# Nanobody variants against an AsnC-like helix-turn-helix protein

The target is an AsnC-like helix-turn-helix protein from Thermomonosporaceae.

Target sequence: MNAIAPSAVRPETGRAVRPETGREAALEALVRVRLVGGAEHEQFEKHLRAEATVVDAWRLAGDCDYEVRLSCRTLADLDIAVGELRSAGGHTSTTLVLHRVNLDEQ

Starting nanobody, numbered sequentially along the chain: EVQLVESGGGLVKPGGSLRLSCAASGRTDSILRMAWFRQAPGKEREFVSAIRRGGYTQYADSVKGRFTISRDNAKNSLYLQMNSLRAEDTAVYYCAALVEPGLVKYPEDYDVWGQGTLVTVSS

In silico complex, binder last:
Amino acid sequence: MNAIAPSAVRPETGRAVRPETGREAALEALVRVRLVGGAEHEQFEKHLRAEATVVDAWRLAGDCDYEVRLSCRTLADLDIAVGELRSAGGHTSTTLVLHRVNLDEQ
Amino acid sequence: EVQLVESGGGLVKPGGSLRLSCAASGRTDSILRMAWFRQAPGKEREFVSAIRRGGYTQYADSVKGRFTISRDNAKNSLYLQMNSLRAEDTAVYYCAALVEPGLVKYPEDYDVWGQGTLVTVSS
């Protein structure tokens, strides 16, 4: 794993601080989104395509419209990314992934 | 590793055009986004434009309609066509690559940077 110097300042603008890099350092979250207030699916999906924190997304049937998997380097980045989903879509429910279960073990 | 080298900067009159190039080398298959940022004297580095591997493009509002980002995958090169240049476009322009998931408009999330190329727009 290559060491990357912390890139970070906690600026007044609210920009995220970049952490150490590497797959094991990444934070993942599952975000359920229900579009509200006249938010349109086409516009929301354009938002999903624009942001590189979005690593998967599913259009859902049922109570929520989307499930979005985010990958972020820091909690500050995650807070920004979730906030942008809320602004673009409306109601969000976020669950942090603690680890993935390895189903290949016996 | 990824390396980036910019070229194409220079002096141009208002209303003129320039085309910036960025050659990428090394493990270019790991790049999620390539982007242009710029930094004017006394100001913070700001987002200009980004392109993903599949071709989707993003632009800062201040350059939309005047600048066009493009990518030549065969040459591993990124371009920025700058038209209708204005004095406020004067800056050092940087090519950057995002190799892990991150916020596209935030320079702090980019791991790889070129050395920059100066664009001066002056009468």

All structures and all changes in binding described here are computed, not measured.

## Round 1

The binder's Tyr56 goes to Phe and Lys105 to Glu. Tyr56, in CDR2, rests against target Arg49 and Ala50, while Lys105, in CDR3, has no steady partner.

Against the starting design, the pair is predicted to be weaker and is dropped. No reliable binding pose emerges, so contacts cannot show which mutation is responsible.

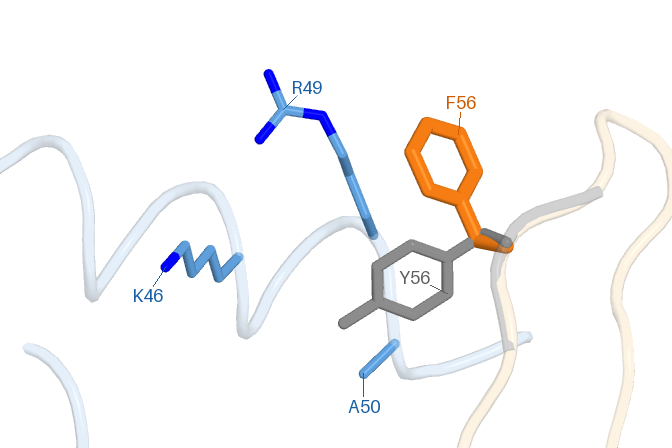
Tyr56 to Phe, overlaid on the earlier pose, with the old side chain gray, the new one orange and target Lys46, Arg49 and Ala50 blue. Here and below, any dashes link polar atoms that lie close in one sampled model; only those that persist from model to model count as bonds in the text.

## Round 2

Gly102 to Asn changes a CDR3 residue that makes a backbone-to-backbone hydrogen bond with target Thr53.

The sequence containing Asn102 is predicted to bind more loosely, and the starting design remains the current lead. The pose is uncertain, but there may be too little room for Asn so near the target backbone.

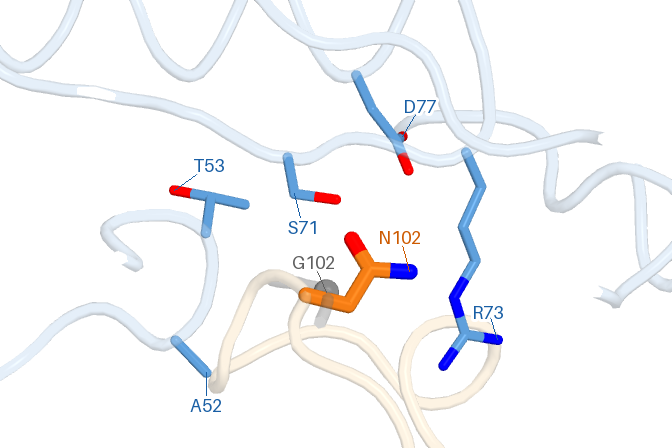
Gly102 to Asn, overlaid on the earlier pose, near target Thr53, Ser71 and Arg73.

## Round 3

Tyr56 to Phe is now paired with Asp109 to Ser in CDR3. Tyr56 lies against target Arg49 and Ala50. Asp109 hydrogen-bonds through its backbone to target Arg73 but sits near the like-charged target Asp77.

The prediction is that these mutations may render the binder far more potent at binding, and both enter the current lead. The pose shifts: Phe56 keeps the old contacts and reaches target Lys46, while Ser109 only grazes target Arg10 and Arg73. Relief of charge repulsion and broader packing could both contribute, though neither mutation is tested alone.

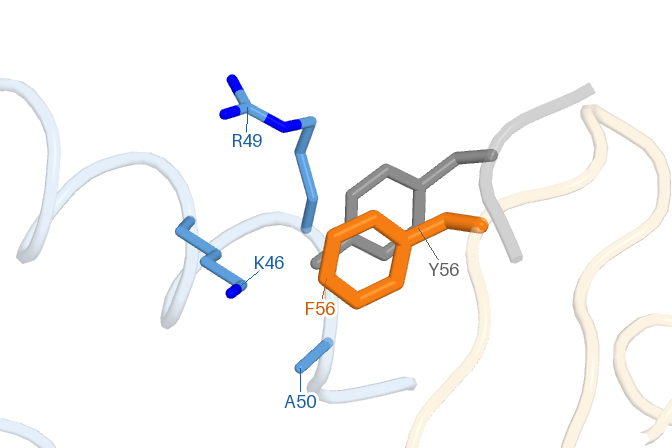
Tyr56 to Phe beside target Lys46, Arg49 and Ala50.

## Round 4

CDR2 takes Arg52 to Tyr and Gln58 to His. Arg52 hydrogen-bonds to the backbone of target Arg49, and Gln58 to that of target Ala50, which it also leans on.

With both in the binder, it is expected to be far poorer than the current lead. It has no dependable pose. The rigid rings may be unable to reach backbone atoms that the flexible side chains could.

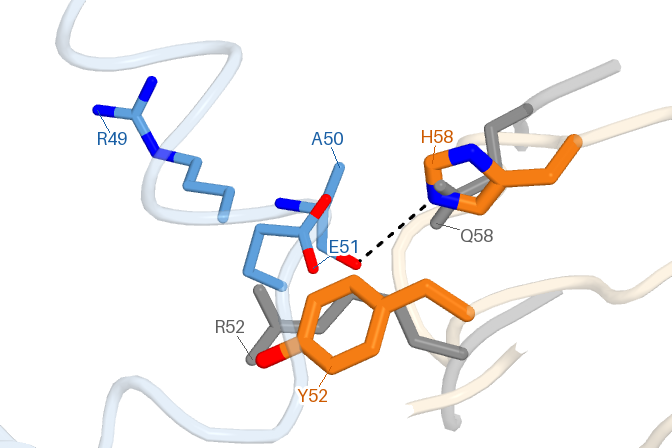
Arg52 to Tyr and Gln58 to His beside target Arg49, Ala50 and Glu51.

## Round 5

Gly102 to Ala adds a methyl group where the CDR3 backbone hydrogen-bonds to that of target Thr53.

If this mutation goes ahead, the current lead is predicted to be outperformed, so Ala102 is kept. In a shifted pose, it trades the hydrogen bond for light contact with target Glu51, Ala52, Thr53, Ser71 and Arg73, and binder Ser109 gains a backbone hydrogen bond to Arg73. Ala may steady the loop while remaining small enough to fit.

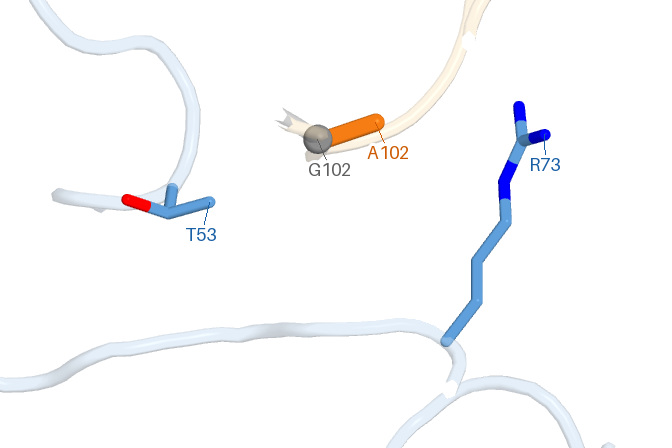
Gly102 to Ala beside target Thr53 and Arg73.

## Round 6

Ser109 to Pro alters the CDR3 residue whose backbone now bonds to target Arg73.

The mutation seems to diminish predicted affinity sharply and is discarded. The variant cannot be placed with confidence. Proline restricts the backbone and has no amide hydrogen, either of which could disturb this stretch of loop.

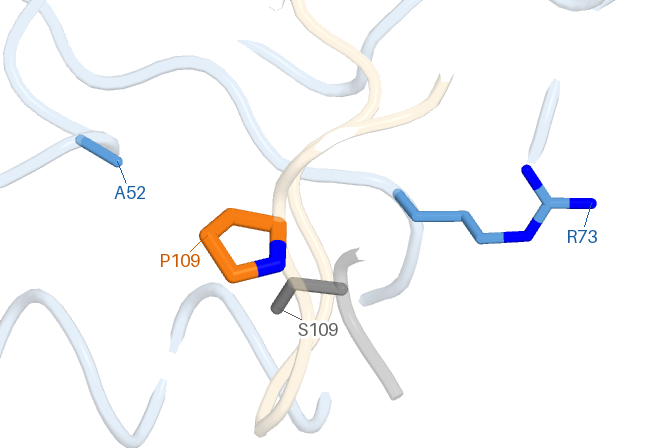
Ser109 to Pro beside target Ala52 and Arg73.

## Round 7

Ala102 to Phe puts an aromatic ring where CDR3 brushes target Glu51, Ala52, Thr53, Ser71 and Arg73.

Versus the current lead, Phe102 is computed to be far weaker. No clear pose results, and as with Asn, the side chain is probably too large for the space.

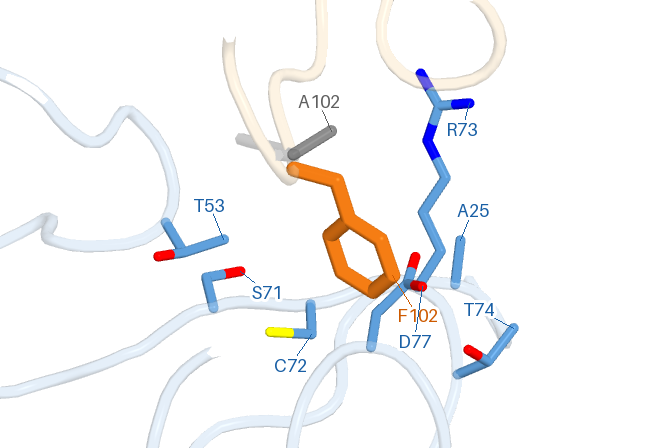
Ala102 to Phe, overlaid on the earlier pose, near target Thr53, Ser71, Arg73 and Asp77.

## Round 8

Gln58 to Leu in CDR2 comes with Pro101 to Ile in CDR3. Gln58 touches target Ala50, and Pro101 sits against target Val55 and Ser71.

The sequence containing both is predicted to bind much more loosely than the current lead. Its pose is unresolved. Losing a polar group at 58 or a loop-shaping ring at 101 could be the cause.

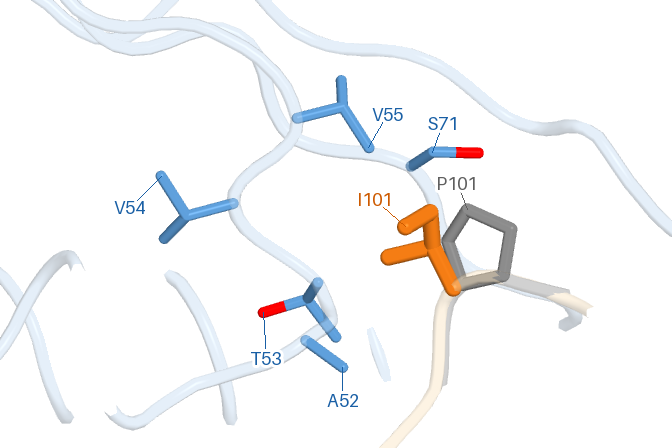
Pro101 to Ile, overlaid on the earlier pose, near target Val55 and Ser71.

## Round 9

CDR3 takes Ala102 to Gln and Val104 to Tyr. Ala102 lightly touches the target around Thr53. Val104 lies against target Glu51 and Ala52, with a backbone hydrogen bond to Glu51.

These mutations may make the binder far less potent in modelled binding than the current lead. No trustworthy pose is found. Both add bulk where the loop runs close to the target, which suggests crowding.

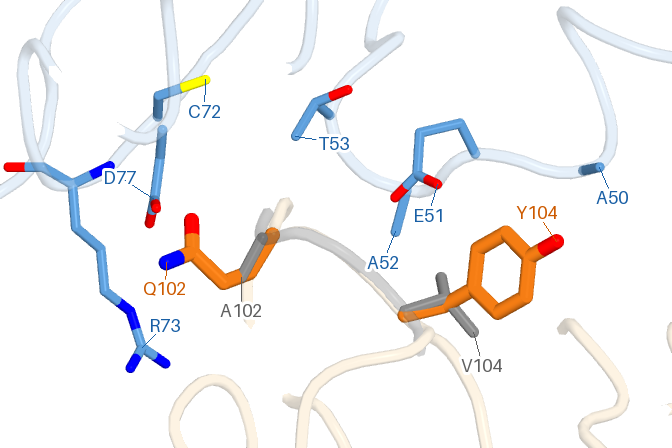
Ala102 to Gln and Val104 to Tyr, overlaid on the earlier pose, near target Glu51, Ala52 and Thr53.

## Round 10

Arg33 to Trp in CDR1 joins Arg52 to Asp in CDR2. Both arginines hydrogen-bond to the backbone of target Arg49, and Arg33 also contacts target Ala52.

The result is likely a much poorer binder than the current lead, by prediction. Its placement is uncertain. Removing both arginines plausibly leaves the Arg49 backbone without a partner, and Asp cannot donate a replacement bond.

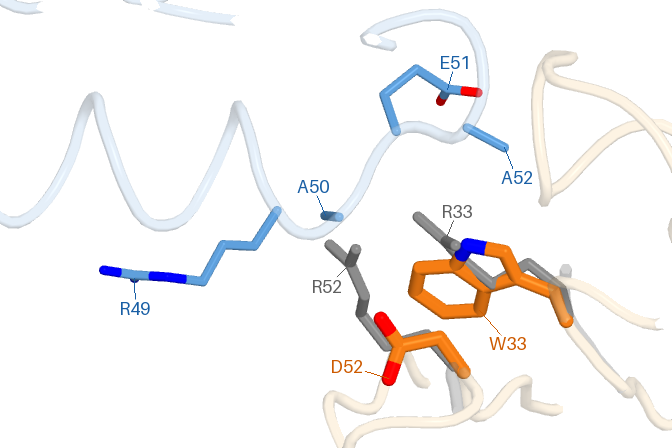
Arg33 to Trp and Arg52 to Asp, overlaid on the earlier pose, near target Arg49 through Ala52.

## Round 11

CDR3 takes Pro101 to Ala and Ser109 to Thr. Pro101 rests on target Val55 and Ser71, and the Ser109 backbone bonds to target Arg73.

If these go ahead, the current lead is expected to remain the better binder by far. The variant has no reliable pose. A second loss involving Pro101 hints that its ring matters, though the branched Thr could also be at fault.

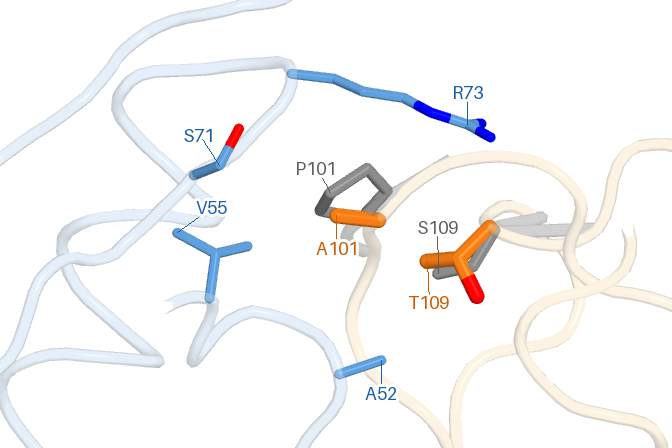
Pro101 to Ala and Ser109 to Thr, overlaid on the earlier pose, near target Val55, Ser71 and Arg73.

## Round 12

The binder receives Arg33 to Ile and Ala102 to Ile. Arg33 bonds to the backbone of target Arg49 and touches target Ala52, while Ala102 skims the target around Thr53.

The pair seems to diminish computed affinity greatly and is set aside. No pose is well defined. The loss fits the other large residues tried at 102, although Ile33 may contribute.

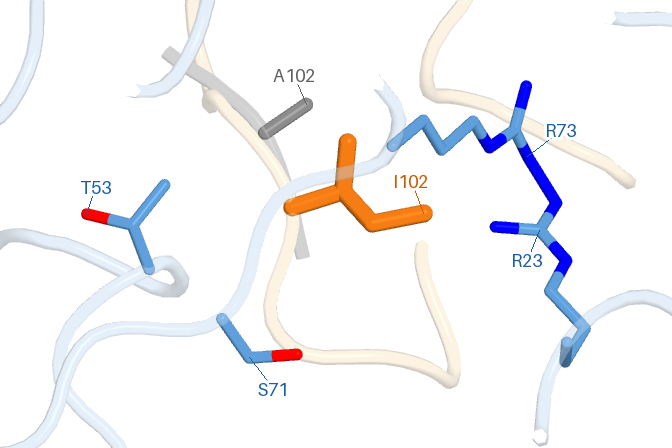
Ala102 to Ile beside target Arg23, Thr53, Ser71 and Arg73.

## Round 13

Arg33 to Phe is combined with Glu108 to Asp in CDR3. Arg33 contacts target Ala52 and the backbone of target Arg49, and Glu108 only grazes target Arg73.

Against the current lead, the pair is predicted to be stronger, and both are carried forward. Phe33 gives up the hydrogen bond and lies across target Ala50, Glu51 and Ala52. Asp108 still just reaches Arg73, and binder Glu100 loses a salt bridge to target Arg23. A flat ring covering small alanines is a plausible reason, but the two mutations are not separated.

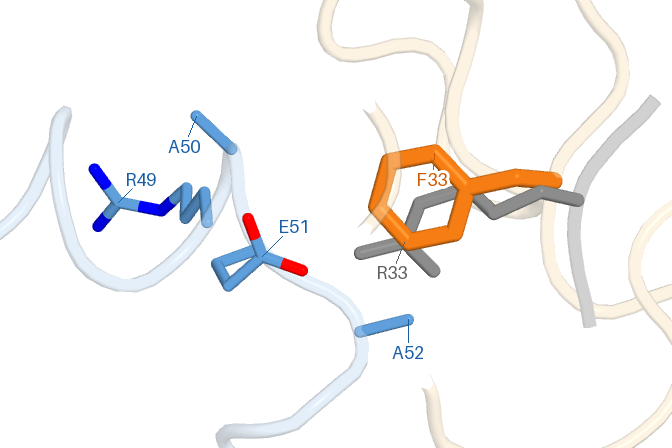
Arg33 to Phe beside target Arg49 through Ala52.

## Round 14

Leu98 to Val shortens a CDR3 side chain in marginal contact with target Ala52.

The sequence containing Val98 is modelled as binding more loosely, so Leu stays. Val keeps the faint contact, and binder Ala102 gains a backbone hydrogen bond with target Thr53. These contacts do not explain the loss.

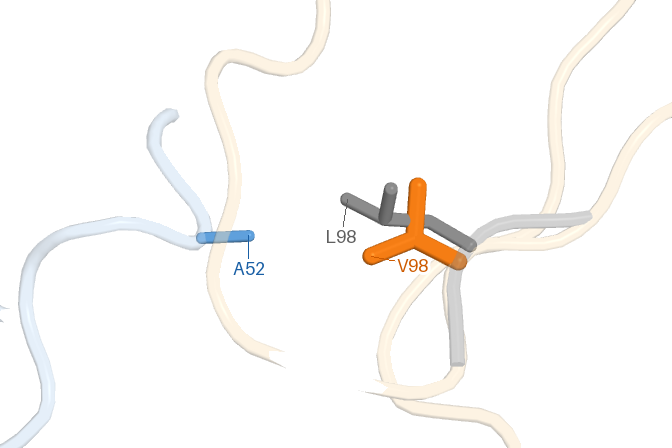
Leu98 to Val beside target Ala52.

## Round 15

Phe56 to Pro in CDR2 accompanies Leu103 to Tyr in CDR3. Phe56 covers target Lys46, Arg49 and Ala50, and Leu103 nestles against target Thr53, Asp77 and Ile80.

In the prediction, these may leave the binder far less potent at binding than the current lead. No convincing pose appears. Pro could distort CDR2 and cost it packing surface, and Tyr may be too large for the leucine's place.

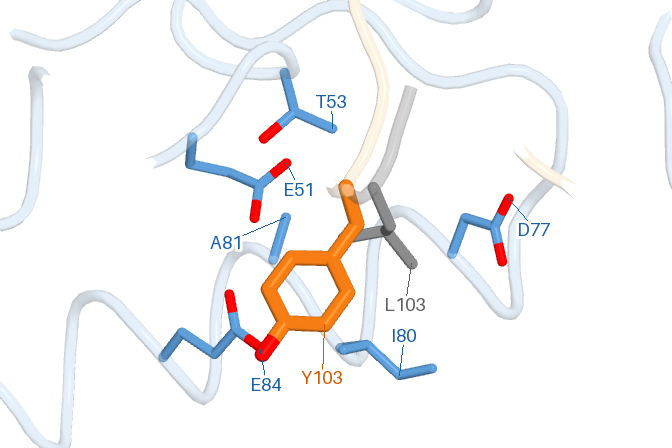
Leu103 to Tyr, overlaid on the earlier pose, near target Thr53, Asp77 and Ile80.

## Round 16

CDR2 takes Phe56 to Met and Gln58 to Lys. Phe56 rests on target Lys46, Arg49 and Ala50, while Gln58 touches Ala50 and bonds to its backbone.

With these in place, the binder is expected to be far poorer than the current lead. Met56 keeps the same partners, and Lys58 swaps Ala50 for a salt bridge with target Glu51. Binder Lys105 gains a salt bridge with target Glu84, and binder Asp108 a backbone hydrogen bond to target Arg73. These gains apparently cannot replace the aromatic ring, the Gln58 bond, or both.

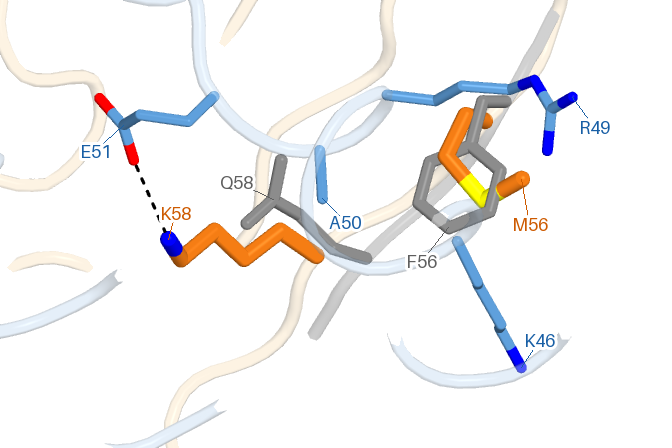
Phe56 to Met and Gln58 to Lys beside target Lys46, Arg49, Ala50 and Glu51.

## Round 17

Phe56 to Asp and Gln58 to Phe change the same CDR2 pair, which together contact target Lys46, Arg49 and Ala50.

If both go ahead, the current lead is predicted to stay the better binder. The pose shifts, with Asp56 touching only Arg49 and Phe58 lying on Arg49 and Ala50. The new ring may recover some packing, but it cannot make the glutamine's hydrogen bond.

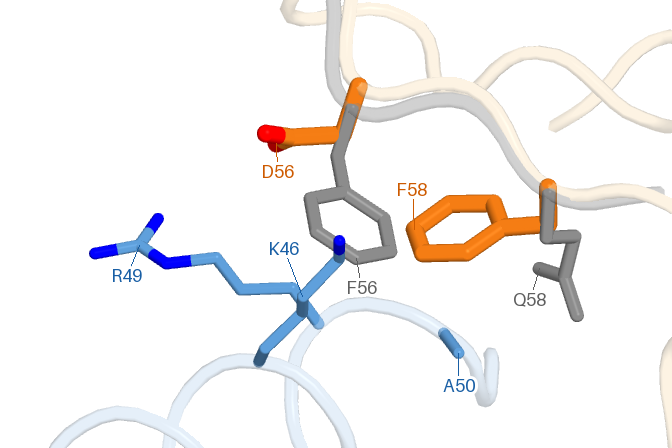
Phe56 to Asp and Gln58 to Phe beside target Lys46, Arg49 and Ala50.

## Round 18

CDR3 takes Leu98 to Trp and Tyr106 to Glu. Leu98 has only slight contact with target Ala52, as does Tyr106 with target Ile80.

The pair seems to diminish predicted affinity severely and is not kept. The pose is undetermined. With so little direct contact, either original residue may matter mainly by supporting the loop's shape.

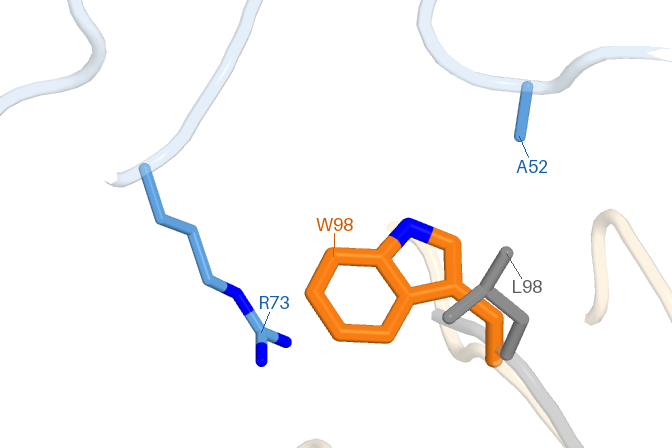
Leu98 to Trp, overlaid on the earlier pose, near target Ala52 and Arg73.

## Round 19

Phe56 to Trp is paired with Asp111 to Tyr in CDR3. Phe56 lies on target Lys46, Arg49 and Ala50, and Asp111 forms a salt bridge with target Arg73.

Versus the current lead, the pair is computed to be weaker. The pose shifts and Trp56 loses Ala50. Tyr111 contacts target Val17, Arg18, Pro19 and Arg73, with a hydrogen bond to Arg73. The added surface may not make up for the lost charge pair or the altered fit at 56.

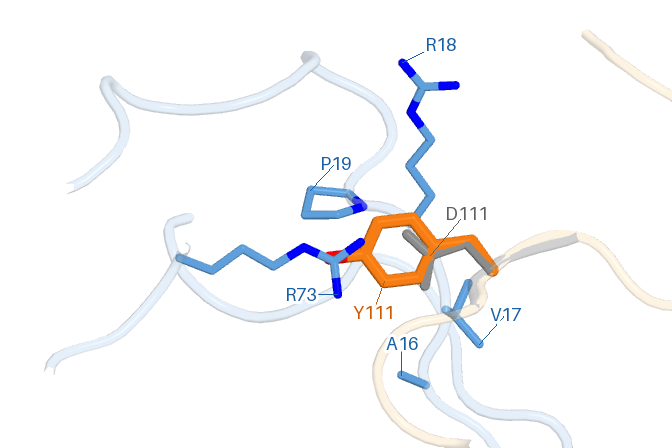
Asp111 to Tyr, with the old binder overlaid on the new pose, near target Val17, Arg18, Pro19 and Arg73.

## What the target wants from a binder

The best design comes from round 13 and carries Arg33 to Phe, Tyr56 to Phe, Gly102 to Ala, Glu108 to Asp and Asp109 to Ser. It is predicted to bind far better than the start, with a confidently modelled interface.

Final sequence: EVQLVESGGGLVKPGGSLRLSCAASGRTDSILFMAWFRQAPGKEREFVSAIRRGGFTQYADSVKGRFTISRDNAKNSLYLQMNSLRAEDTAVYYCAALVEPALVKYPDSYDVWGQGTLVTVSS

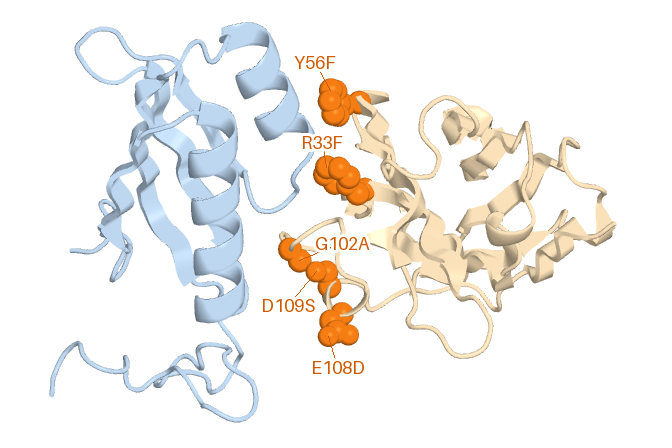
The final complex, with the target pale blue, the binder pale orange and the side chains that differ from the start as orange spheres.

Along the target from Lys46 to Ala52, the predictions favor Phe at binder positions 33 and 56 for packing, with Arg52 and Gln58 donating hydrogen bonds to the target backbone.

In CDR3 they favor compact nonpolar residues: Pro101 on target Val55 and Ser71, a small Ala102, Leu103 on target Thr53, Asp77 and Ile80, and Val104 on target Glu51 and Ala52. Target Arg73 is held by salt bridges from binder Glu100 and Asp111 and by the backbone of Ser109, whose neutral side chain avoids placing an acid near target Asp77.

The predictions disfavor residues larger than Ala at binder position 102, Pro at 109 and Val at 98. Variants that replace binder Arg52, Gln58 or Pro101 also fare worse, even when new salt bridges form. Most of these preferences rest on paired mutations, so they are firmest at 98, 102 and 109, where single changes are tested.